# Fitting a minibinder to MraZ

An arginine sits on a loop of MraZ, a transcriptional regulator from Anaerolineae, at a site that also includes a leucine-rich helical patch. Here a 91-residue minibinder is varied against that site. All structures and effects on binding are computed estimates, untested by experiment.

Target: MTKTMFYGQYTSQIDTNRSITLPGYFLNELAGNIYMIQGFDRNLIIMSENSFTKLYQRVIGLNMADPLVRLLARLLLGNTVLTQLKEADKMQLSERLSDYAELSEENQAVLVGQGDHVEIWSQPNWEKQNLDLQDSVTNANRFASLDLSF

Starting binder: SEDEAKLRVVLPFVSNSLLSKDAEEMASSIAEVEEVAKHTGFPEEHMKIIRKLLDLMREARDDPERRREIIEKLEKSGGKSPYEFIKDLIS

Here is the predicted structure of the unmutated complex.
Amino acid sequence: MTKTMFYGQYTSQIDTNRSITLPGYFLNELAGNIYMIQGFDRNLIIMSENSFTKLYQRVIGLNMADPLVRLLARLLLGNTVLTQLKEADKMQLSERLSDYAELSEENQAVLVGQGDHVEIWSQPNWEKQNLDLQDSVTNANRFASLDLSF
Amino acid sequence: SEDEAKLRVVLPFVSNSLLSKDAEEMASSIAEVEEVAKHTGFPEEHMKIIRKLLDLMREARDDPERRREIIEKLEKSGGKSPYEFIKDLIS
Repeated sequence: MTKTMFYGQYTSQIDTNRSITLPGYFLNELAGNIYMIQGFDRNLIIMSENSFTKLYQRVIGLNMADPLVRLLARLLLGNTVLTQLKEADKMQLSERLSDYAELSEENQAVLVGQGDHVEIWSQPNWEKQNLDLQDSVTNANRFASLDLSF
Repeated sequence: SEDEAKLRVVLPFVSNSLLSKDAEEMASSIAEVEEVAKHTGFPEEHMKIIRKLLDLMREARDDPERRREIIEKLEKSGGKSPYEFIKDLIS
């Protein structure tokens, strides 16, 4: 059974219709419905329908009487936008999600494969994220109370 | 840690509320964070952060000029993790 595998880092311009072009490598796994999820770090996450269905089933299986679970569900499910590829390889961003992730014509989008999903970052935000990771000693000293998931 | 993962759920919710919600919507968001804090066993160091976040949300609810200042700080902090984003606002 073939599993979805996204890897690598690519850049794409954001056009006047708030659309980005996906690299050909990603297209085989994103041919149908694409689920665009609000990420934790001013980024977006996109998943195939299969991967999103697994995420959905896991979240829905949690105890929804727990208010923390309800916040998690809002972040991962409630802000999610369903979209599809246009012109074979273009994905349109919603205005809300592009604003959240600071994705605009002014900057390139960086697409990062993460196994069963792709992250989308603005170029400036990705550069800040990479500089923080490279300076691991400084980050450890500044953020000892938080575990950075990278 | 599991405690840190729980806080990482709360921080984006607060950030999104500050950026996008009017006073009445903010009141609803405050109530949700209060409910989470009441029912989730956060360690005291995290509860200090959550109380500061709640104070910030209440300021944004009650004072349009303060809300504008908070939004400007959040917009200038683009690219930071949710923790850095909020830490800069409350420090």

Initially, binder helices 1 and 2 cover the target's P67, L68, L71, L72 and L75, and binder S15 hydrogen-bonds to that arginine, R42. Each step changes the best binder so far, called the template.

## Helix 1 and the periphery

What does S20->T do at a helix 1 position with no steady target contact? The calculation has no real preference, and the template stays. Threonine finds no partner either, though binder P12 now touches target F40.

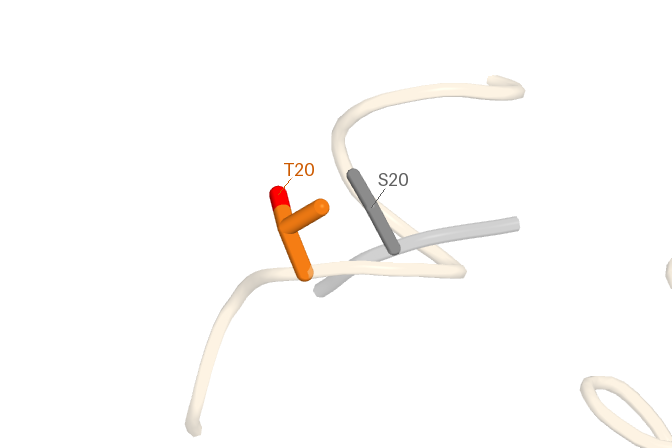
S20->T, with no target residue close enough to draw; close-ups show old side chains in gray, new ones in orange and target residues in blue. Throughout, dashed lines are the polar contacts of just the one model drawn; some don't hold up in repeat predictions, and the text doesn't count them.

How about K87->L, replacing a helix 5 lysine that also lacks a steady partner? Predicted binding is about the same, so lysine remains. Leucine gains no lasting contact, which probably leaves its hydrophobic surface unused.

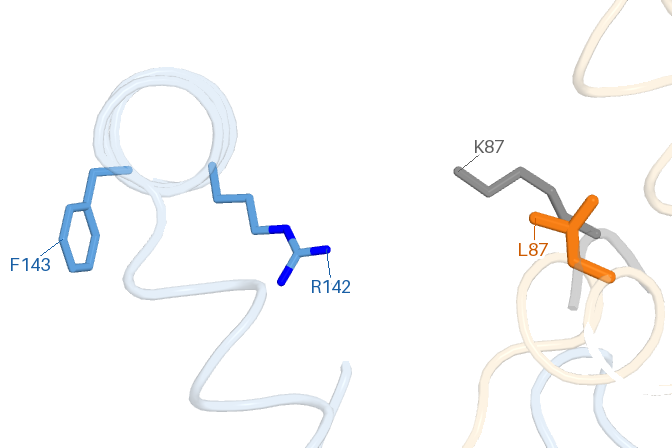
K87->L near target R142 and F143.

What follows from P12->T, where the helix 1 proline rests on target L75? The calculation favors it, and it becomes the template. Threonine packs against both F40 and L75. The binder shifts, bringing its F13 onto L75 but losing some contacts, including the S15 bond to R42. Removing proline may relax the helix while filling this hydrophobic spot.

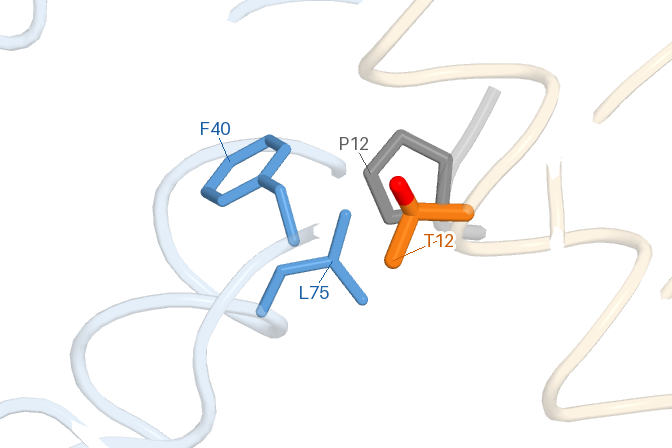
P12->T with target F40 and L75.

## Helix 4 and the margins

Does L74->W matter, given that this helix 4 leucine makes no steady target contact? It gives a better predicted binder and is carried forward. Tryptophan lies against target R42 and Y100, plausibly because its broad ring suits both arginine and aromatic neighbors. The binder moves again, its S77 bonding to R42 and its G79 backbone to E102.

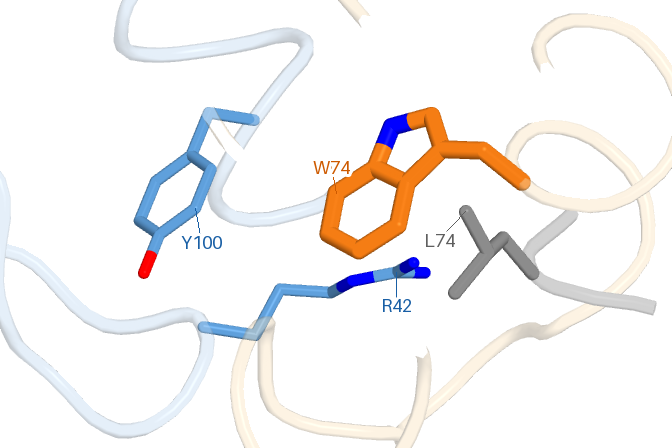
L74->W with target R42 and Y100.

How does S20->T fare in this pose, where the serine still has no partner? Again the prediction hardly moves, and the template stands. Threonine remains out of contact.

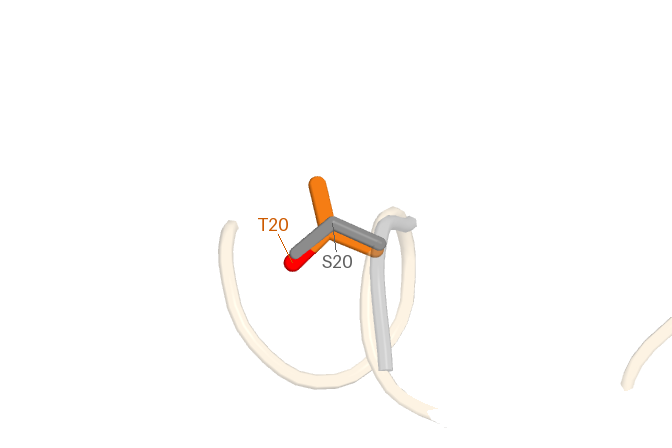
S20->T, with no target residue within drawing range.

What about N16->D + S20->T, where the helix 1 asparagine only grazes target Q38, L75 and N79? The pair is disfavored by the calculation and dropped. D16 forms a salt bridge with target R96, but binder W74 leaves Y100. Since S20->T alone was neutral, the aspartate is the likelier cause.

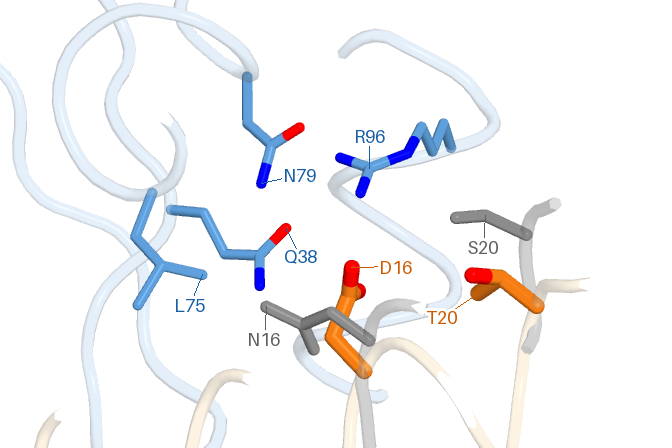
N16->D + S20->T, with target Q38, L75, N79 and R96.

What comes of S20->T + G41->N + L53->A, in helix 1, a loop and helix 3, all without steady target contacts? The result is a far better predicted binder and the new template. The new residues make no such contacts either, so the interface offers no explanation. An effect on the binder's own fold is possible, but no single change can be credited.

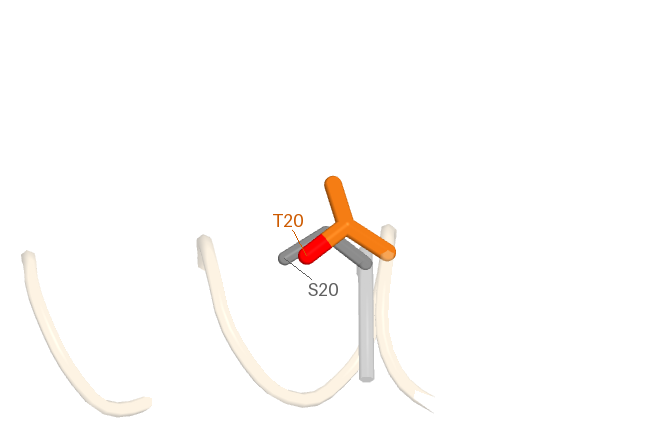
S20->T, one of this step's changes, with no target residue nearby.

## The central helix and the loop after helix 4

Consider R8->E + G79->F: what happens when helix 1 loses an arginine paired with target D41 but near positive R142, and the loop loses a glycine bonded to E102? The calculation strongly disfavors this, and the template stays. E8 pairs with R142 but faces negative D41. The F79 backbone bonds to R42, while binder K80 loses its bond there and W74 loses Y100. Charge mismatch or loop distortion could be responsible.

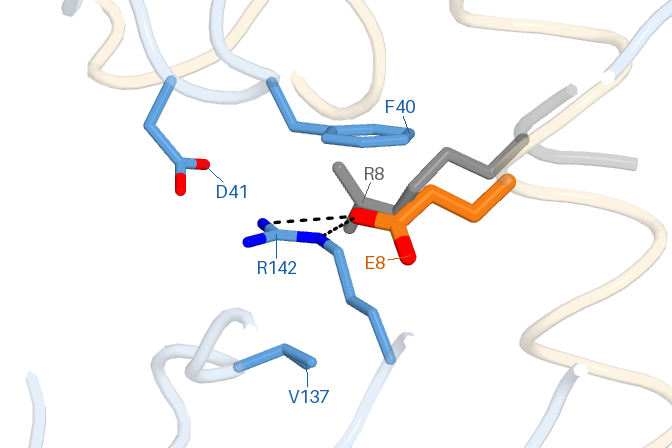
R8->E with target F40, D41, V137 and R142.

What does F13->D do to a helix 1 position packed against target L71 and L75? Predicted binding is little changed, so phenylalanine stays. Aspartate keeps L71 and forms a salt bridge with target R74, perhaps offsetting the lost packing.

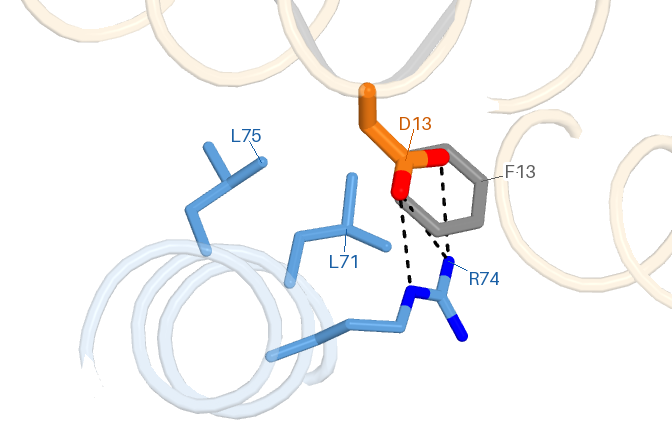
F13->D with target L71, R74 and L75.

Does K80->G make a difference, when this loop lysine holds target R42 through its backbone? It makes a far poorer predicted binder and is discarded. The glycine backbone bonds to N125 instead, and the binder loses its N16 bond to Q38, S77 bond to R42 and W74 packing on Y100. Added flexibility may let the loop rearrange.

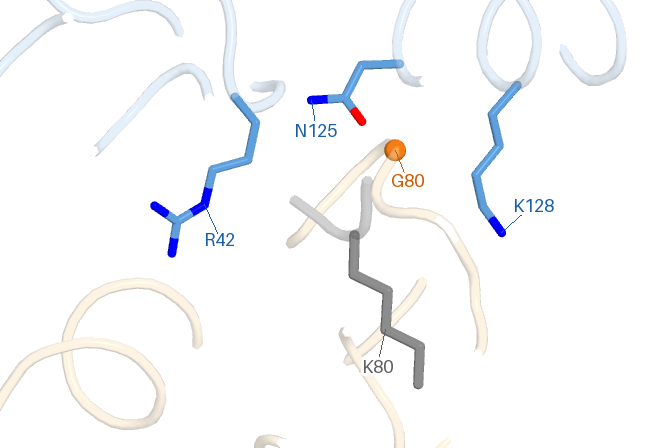
K80->G with target R42, N125 and K128.

How does T12->I compare, with threonine currently against target F40 and L75? The calculation disfavors it, and threonine remains. Isoleucine touches the same residues, so the contacts do not explain the difference; the space may suit something smaller or more polar.

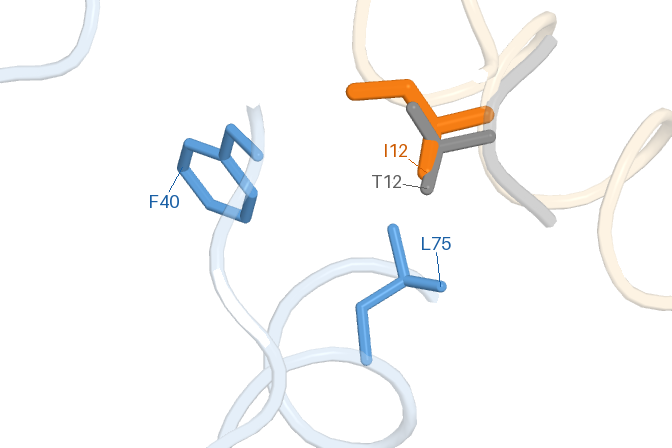
T12->I with target F40 and L75.

What about W74->K, replacing the residue that packs against target R42 and Y100 and bonds to R42 through its backbone? This is a poorer predicted binder, so tryptophan is kept. Lysine reaches E102 for a salt bridge but gives up Y100 and puts positive charge beside R42, apparently a losing trade. Binder S77 and N16 also lose their hydrogen bonds.

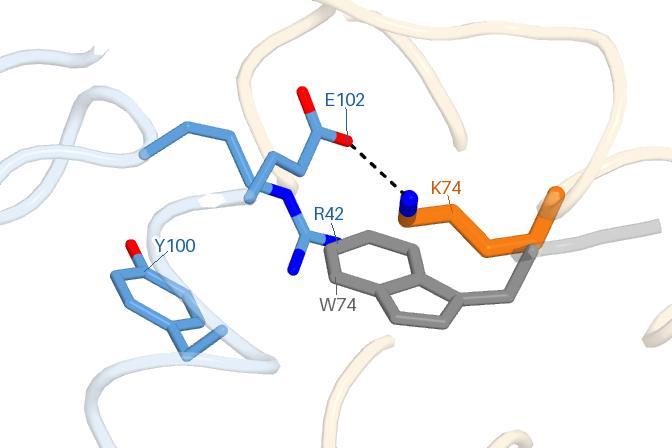
W74->K with target R42, Y100 and E102.

And K80->F, at the same lysine whose backbone bonds to target R42? It is strongly disfavored by the calculation and set aside. That bond survives, but binder W74 loses Y100 and G79 loses E102. With glycine also faring badly, lysine seems to help keep this region arranged.

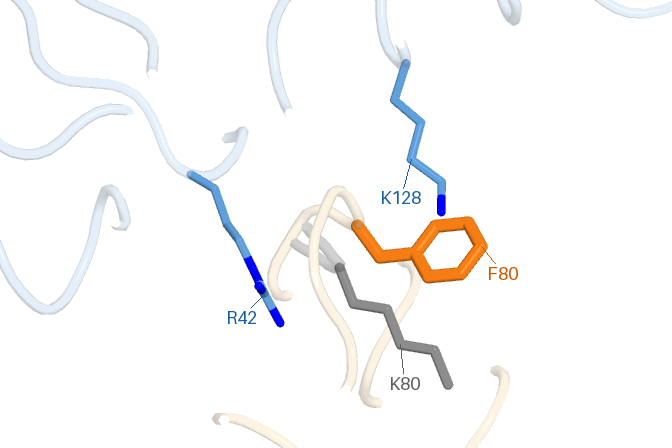
K80->F with target R42 and K128.

## Helix 1 and the target's loops

What does F13->Y do to the ring lying on target L71 and L75? The calculation finds little difference, and the template holds. Tyrosine packs the same way, its hydroxyl apparently adding nothing.

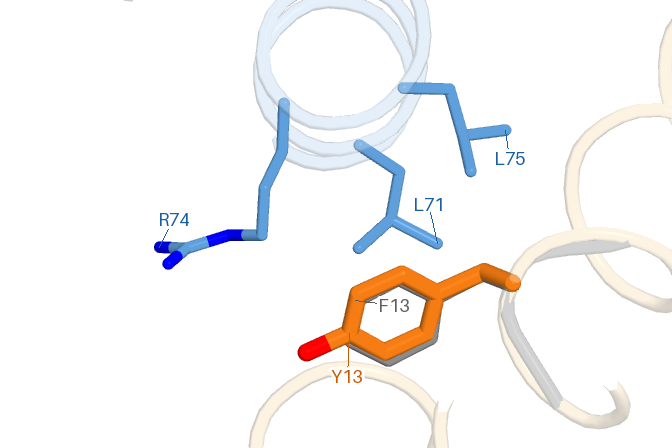
F13->Y with target L71, R74 and L75.

How does R8->M + N16->D fare, with the arginine between target D41 and R142 and the asparagine now bonded to Q38? The pair is favored by the calculation and becomes the template. M8 packs against F40, R142 and L146, while D16 bonds to Q38 and N79. Binder E84 gains a salt bridge to R142, possibly helped by removal of the neighboring positive charge. Neither change is isolated, and D16 appeared earlier in a disfavored pair.

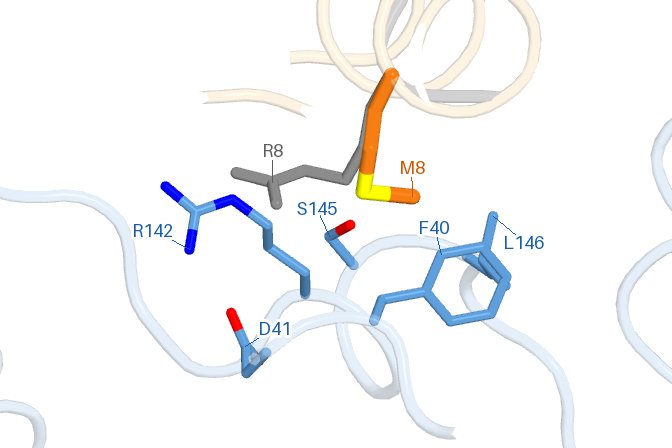
R8->M with target F40, D41, R142, S145 and L146.

What happens with A5->L + S77->T + S81->M, where the helix 1 alanine brushes target S145, the helix 4 serine bonds to R42, and the loop serine rests on D41 and R142? Together they make a far poorer predicted binder and are dropped. L5 reaches R142 and L146, and M81 touches D41, W121, Q129 and D135. However, T77 has no steady partner, binder M8 loses L146, and W74 loses Y100 and its bond to R42. The added bulk may displace existing contacts.

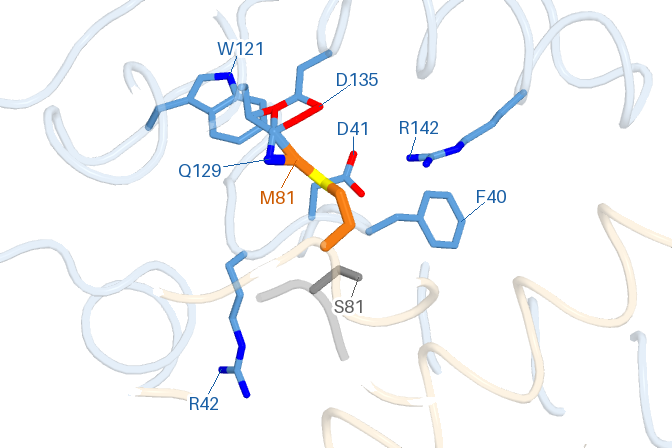
S81->M with target F40, D41, R42, W121, Q129, D135 and R142.

## The whole interface

The best design carries R8->M + P12->T + N16->D + S20->T + G41->N + L53->A + L74->W. It is a far better predicted binder than the start, with a confidently modeled interface.

Final binder: SEDEAKLMVVLTFVSDSLLTKDAEEMASSIAEVEEVAKHTNFPEEHMKIIRKALDLMREARDDPERRREIIEKWEKSGGKSPYEFIKDLIS

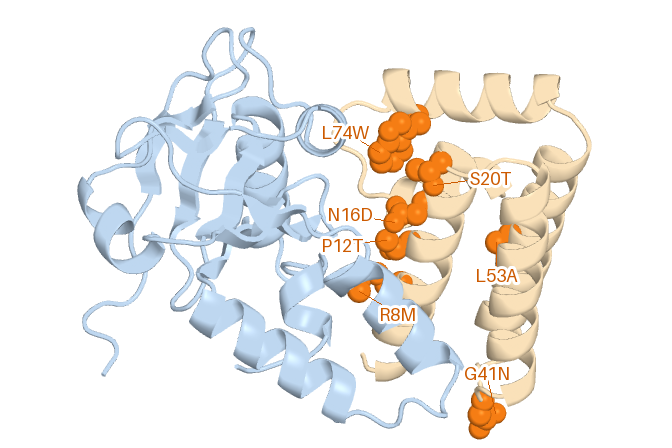
The final complex, with the target pale blue, the binder pale orange and side chains that differ from the start as orange spheres.

The predictions favor covering the target's leucine patch with binder V9, F13 and V36, with E32 and E35 pairing with target R74 and R70; these positions went untested except 13, which also tolerates tyrosine or aspartate. Against target F40, they prefer threonine at binder position 12 and, together with D16, methionine at 8.

Around target R42 and Y100, they favor tryptophan at binder position 74, lysine at 80, and retaining the small S77, G79 and S81. They argue against proline or isoleucine at 12, positive charge at 74, and glycine or phenylalanine at 80. New salt bridges do not guarantee a predicted gain, and every variant that loses the contact between binder position 74 and target Y100 is disfavored.